# Side-chain swaps in a minibinder against PH0828

The target is the archaeal putative gamma-glutamylcyclotransferase PH0828.

Target sequence: MSYKEKSVRIAVYGTLRKGKPLHWYLKGAKFLGEDWIEGYQLYFEYLPYAVKGKGKLKVEVYEVDKETFERINEIEIGTGYRLVEVSTKFGKAFLWEWGSKPRGKRIKSGDFDEIR

Starting binder sequence: MEEVAKKFLKNPKLMRRVLKELVKRGYLKGFKPDPNLSNPRVLKIVMQYPVAAEEILKELENQ

Structure prediction before any mutation:
């Protein structure tokens, strides 16, 4: 590998967020902060689903190394999400959206931390 | 929690037993296990209840 390690910026809205069960995937990642992004609606049916639409979505933005990004991408793609790029106040970031019809009930706030 | 998730990734049959027990105990109301769900998807669902999943795992490992 002749190319230098580069961080990858990601925006997470679901199970990878602080206090959520898969947050350990982000061990060692640099937390940049929280943001609200436009253009998504959040749904929940056993899992959170960010679906394009009029609304806002609470995200946490991290910088991760290539290996961490690839592990997350593998699990998210395998679950059925699709990788996209979004704009955040910390710059462009990758996000795993739900590319199919919404599933479950809408969380009108757009904030998955309300699911308890 | 990382250790529990790694055990499930190594043993999908055990993970799916834990899923069935979560449903039986009322954690996933209305959920019908579907063998066609991918293992990554099942993992994410089970890990929504990490304390209960770990307790069930310990019970199964003590048999």
């Amino acid at each position: 590998m002749s190319y230098k390690e580069k961080s990858v910026r990601i925006a997470v809205y679901g199970t990878l967020r602080k206090g959520k069960p898969l947050h350990w995937y982000l061990k060692g990642a640099k937390f940049l902060g929280e943001d609200w992004i436009e253009g998504y609606q959040l749904y929940f049916e056993y899992l959170p689903y960010a679906v394009k639409g009029k609304g806002k979505l609470k995200v946490e933005v991290y910088e991760v190394d290539k290996e961490t990004f690839e592990r997350i991408n593998e699990i998210e793609i395998g679950t059925g999400y699709r990788l996209v790029e979004v704009s955040t106040k910390f710059g462009k970031a990758f996000l795993w959206e739900w590319g199919s019809k919404p599933r479950g009930k809408r969380i009108k706030s757009g904030d998955f931390d309300e699911i308890r | 929690m990382e250790e529990v998730a790694k055990k499930f990734l190594k043993n999908p049959k055990l993970m799916r037993r834990v899923l069935k027990e979560l449903v039986k105990r009322g954690y996933l109301k209305g959920f019908k296990p579907d063998p066609n769900l991918s293992n990554p998807r099942v993992l994410k669902i089970v890990m929504q209840y990490p304390v209960a999943a770990e307790e069930i795992l310990k019970e199964l490992e003590n048999q």

All structures and binding effects described here are inferred by computation, not observed in experiments.

1. In this binder, the swap K44I is predicted to reduce binding. K44, in the binder's third helix, lies against target T15, L22, L47 and T79 and forms a salt bridge with target E76. Isoleucine keeps most of the packing but loses T15 and the salt bridge, and a hydrogen bond from binder Q48 also disappears. A hydrophobic side chain seems to do only part of the lysine's job, and the starting design remains the current lead.

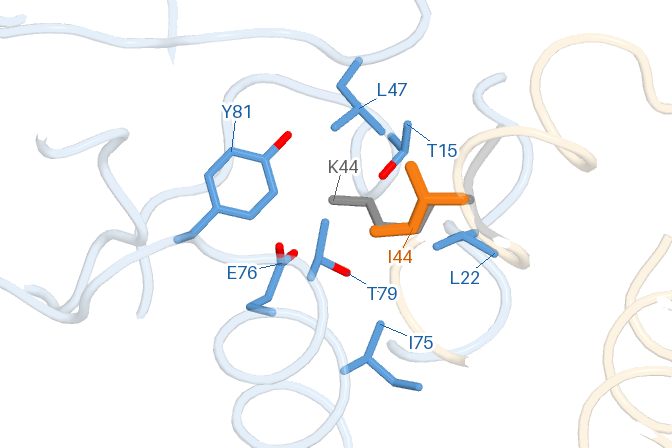
The K44I swap, with the old side chain in gray, the new one in orange, and target residues including L22, L47, E76 and T79 in blue. Each close-up shows one of several predicted models, with close polar atoms joined by dashes; the text follows the consensus of the predictions, so the two can differ.

2. For F31P, the prediction is a worse binder. F31, in a binder loop, rests against target Y46 and makes a backbone hydrogen bond to it. Proline keeps a backbone bond but packs against target E45 instead, while binder K29 loses its own bond to Y46. Removing the aromatic ring and constraining the backbone probably loosen the loop's hold on this tyrosine.

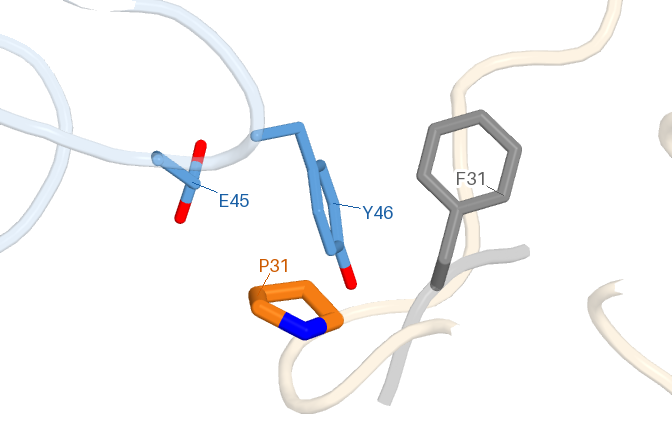
The F31P swap beside target E45 and Y46.

3. The computed change in binding for R41D is a large decrease. Binder R41, in the third helix, contacts target T79 and sits near the like charge of target R103. An acid might seem a better neighbour for R103, yet the design cannot be placed reliably on the target, so no contacts are available to explain the loss.

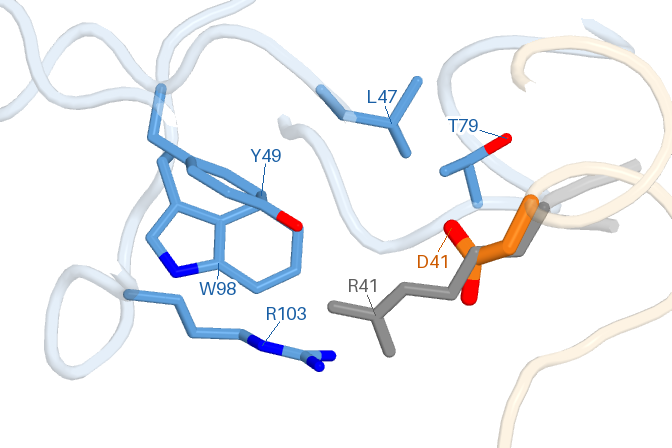
The R41D swap, shown with target T79, W98 and R103.

4. Against the current lead, Q48A is expected to bind more weakly. Q48, in the binder's third helix, hydrogen-bonds to the backbone of target Y46. Alanine cannot make that bond and only grazes target P21 and Y46, which suggests that the position needs a longer reach.

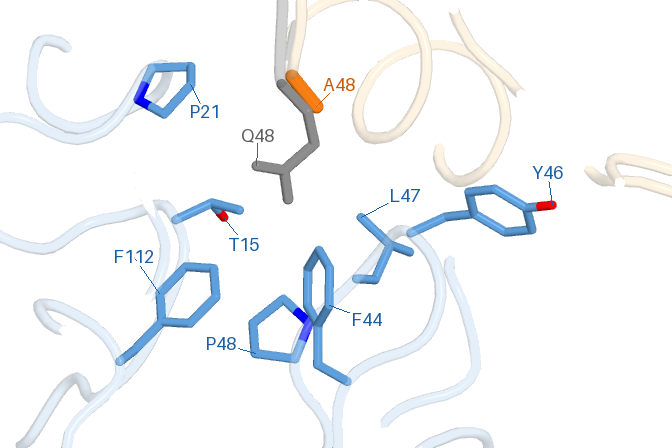
The Q48A swap near target P21, Y46 and L47.

5. In this binder, P40A boosts predicted binding. Both proline and alanine at this third-helix position sit against target I75 and G78. Elsewhere, binder K44 gains contact with I75, and binder Q48 loses its hydrogen bond to target Y46. Alanine may let the helix settle differently, though the contacts give no clear cause. This design becomes the current lead.

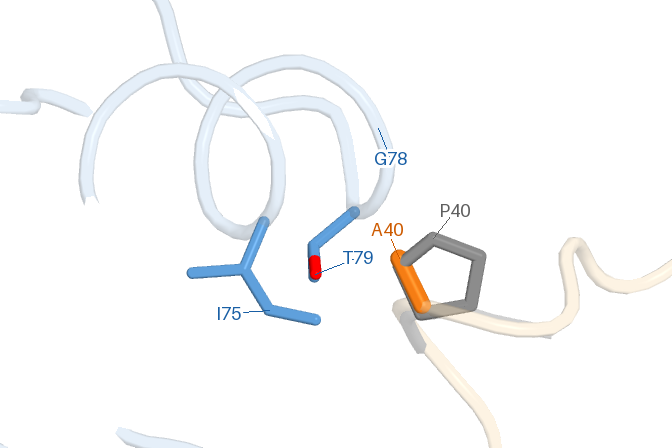
The P40A swap with target I75, G78 and T79.

6. For L43F, the prediction is a better binder. L43, in the binder's third helix, contacts target I75, whereas phenylalanine reaches both I75 and L22. The ring plausibly spans these hydrophobic side chains more fully. Binder G30 also gains a backbone hydrogen bond to target Y46. The current lead now carries P40A and L43F.

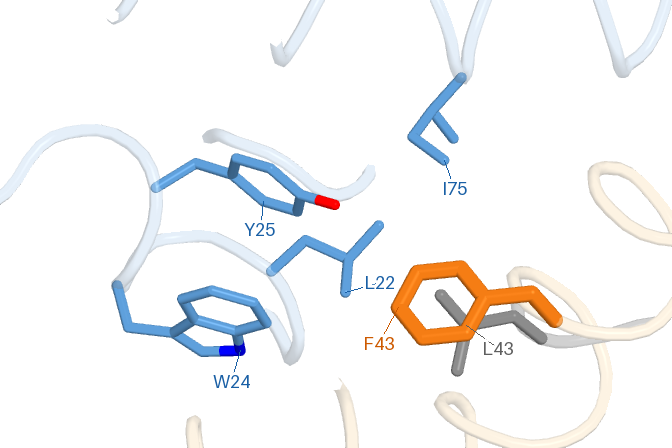
The L43F swap among target L22, W24, Y25 and I75.

7. The modelled effect of K44W is a large drop in binding. Tryptophan retains the lysine's packing against target L22, L47, I75, E76 and T79 and adds Y25, while binder Q48 regains its hydrogen bond. However, the salt bridge to E76 becomes a hydrogen bond from an uncharged ring. The added contact apparently cannot offset the lost charge, and the bulk may also fit poorly.

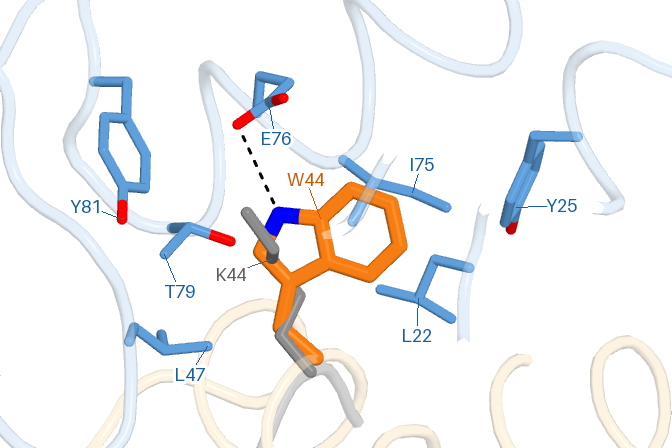
The K44W swap with target L22, Y25, L47 and E76.

8. Compared with the current lead, S38Y is predicted to bind far more weakly. S38, in a binder loop, hydrogen-bonds to the backbone of target G78. Tyrosine loses this bond and merely brushes G78 and T79. Binder G30 also loses its bond to target Y46, and binder A40 its contact with target I75, suggesting that the large ring disturbs how the binder sits.

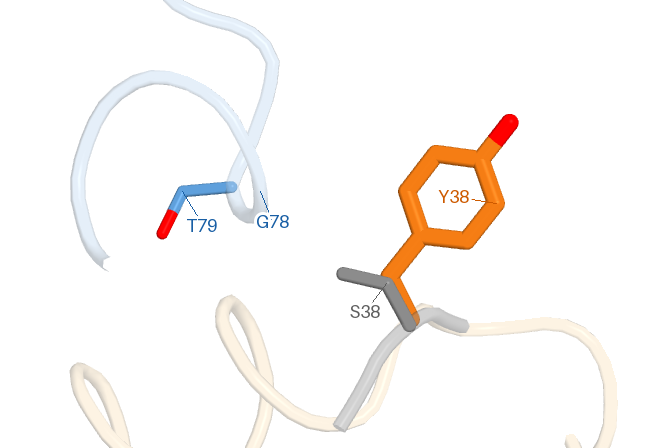
The S38Y swap beside target G78 and T79.

9. In this binder, R41L leaves predicted binding about the same. Leucine keeps the contact with target T79 and removes the positive charge near target R103. That repulsion therefore seems to cost little, and the current lead keeps R41.

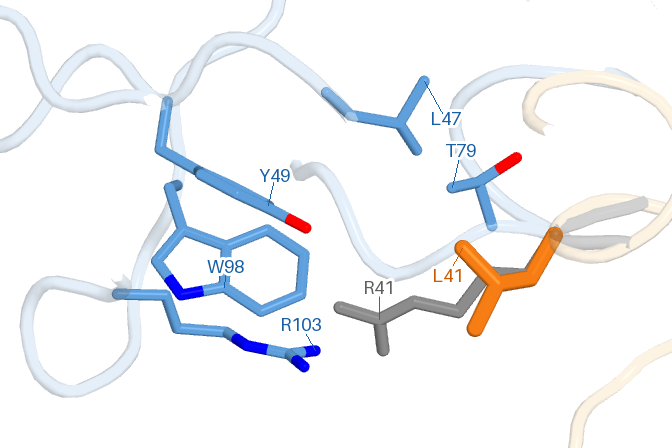
The R41L swap near target L47, T79 and R103.

10. For K44A, the computed verdict is worse binding. Alanine touches only target L47, giving up the salt bridge to target E76 and the rest of the lysine's packing. Small, branched and aromatic replacements all fall short here, consistent with a need for both length and positive charge.

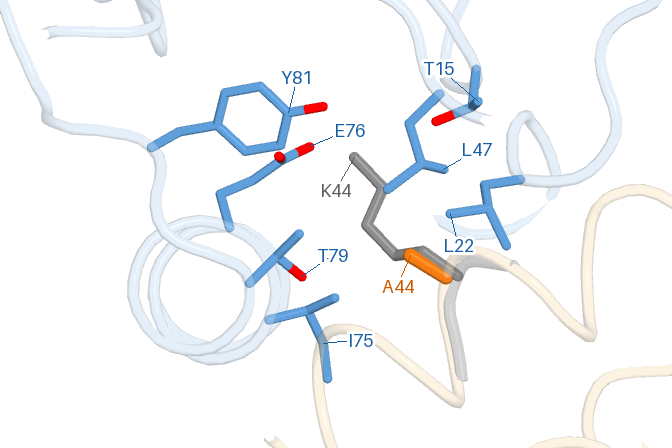
The K44A swap with target L22, L47, E76 and T79.

11. The expected change for F43H is a large decrease in binding. The binder's phenylalanine lies against target L22 and I75, but histidine makes only glancing contact with target Y25 and I75. Its smaller, more polar ring is probably a poor match for this hydrophobic patch.

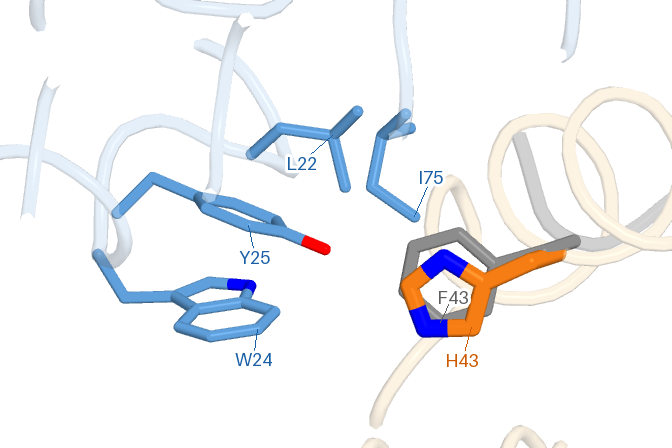
The F43H swap among target L22, Y25 and I75.

12. Against the current lead, R41K is predicted to be roughly equivalent. Lysine keeps the contact with target T79, adds one with target L47 and remains close to the positive target R103. Arginine, leucine and lysine all offer T79 an aliphatic surface, which may be why they behave alike and aspartate does not. The swap is not carried forward.

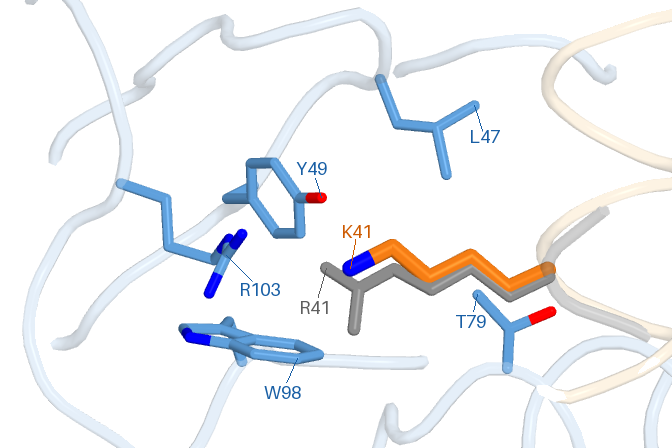
The R41K swap with target L47, T79 and R103.

13. In this binder, F43M does not appreciably alter modelled binding. Methionine reaches target L22 and I75 just as phenylalanine does, so an aromatic ring appears unnecessary. Binder K44 gains contact with target T15, while binder A40 loses a backbone hydrogen bond to target T79. The current lead retains F43.

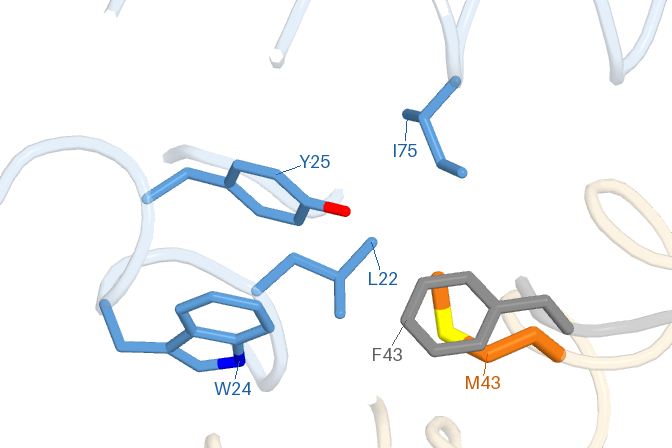
The F43M swap beside target L22, W24 and I75.

14. For F43I, the prediction is a far worse binder. Isoleucine loses target L22 and scarcely reaches target I75. Binder Q48 also loses contact with target L47, although binder M1 gains one with target P21. Hydrophobicity alone seems insufficient at position 43, where a shorter side chain that branches next to the backbone fails to span the patch.

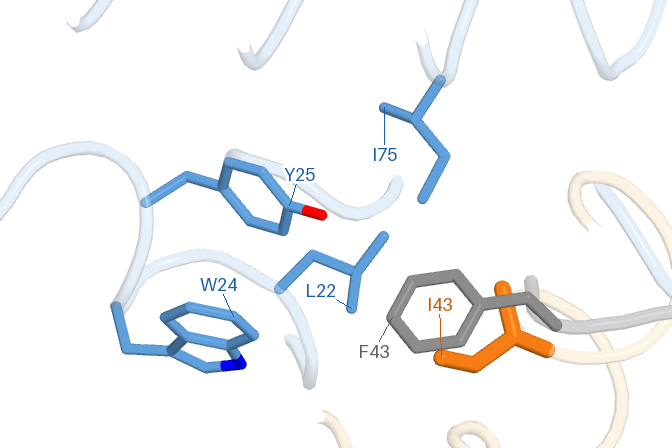
The F43I swap with target L22, Y25 and I75.

15. The computed change in binding for Q48M is an increase. In the current lead, binder Q48 rests against target L47 without its original hydrogen bond. Methionine keeps that contact and adds target F44, and binder K44 gains contact with target T15. A long nonpolar side chain probably suits this surface better than an amide, while keeping the reach that alanine lacks. The swap joins P40A and L43F in the current lead.

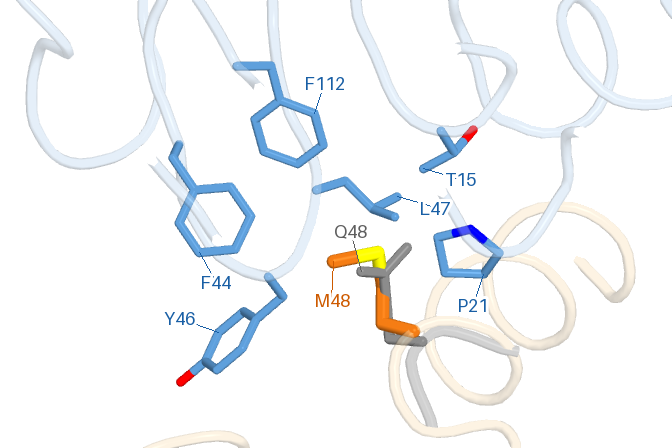
The Q48M swap near target F44, Y46 and L47.

16. Relative to the current lead, N62S is expected to bind about equally well. The position lies in the binder's fourth helix, and neither asparagine nor serine makes a persistent contact with the target, which likely explains the indifference. The swap is not kept.

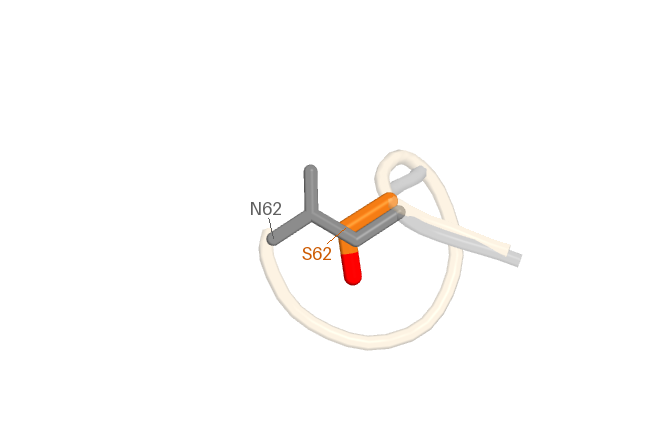
The N62S swap, with no target residue close enough to be drawn.

The best design overall carries P40A, L43F and Q48M. It is predicted to bind far better than the starting design, and its interface is modelled with confidence.

Final binder sequence: MEEVAKKFLKNPKLMRRVLKELVKRGYLKGFKPDPNLSNARVFKIVMMYPVAAEEILKELENQ

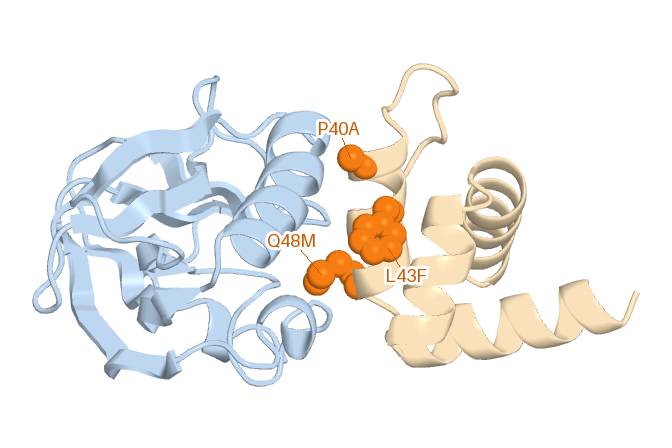
The whole final complex, with the target in pale blue, the binder in pale orange and the side chains that differ from the start as orange spheres.

Against this target, the predictions favor an interface carried mainly by the binder's third helix. Position 44 does best with lysine, which lies along target L22, L47, I75 and T79 and pairs with target E76. Around it, the favored residues are phenylalanine or methionine at 43 to span target L22 and I75, methionine at 48 to cover target F44 and L47, and alanine over proline at 40, against target I75 and G78. Binder position 41 is more tolerant, accepting arginine, lysine or leucine against target T79.

Outside that helix, the predictions favor keeping binder S38 for its hydrogen bond to target G78, and binder F31 in the loop that holds target Y46. Binder E2 and A5 also contact target W24, with E2 pairing with target K27, but no swap tests their importance. The binder changes predicted to be worth avoiding are uncharged replacements at 44, histidine or isoleucine at 43, aspartate at 41, truncation to alanine at 48, a bulky tyrosine at 38 and proline at 31.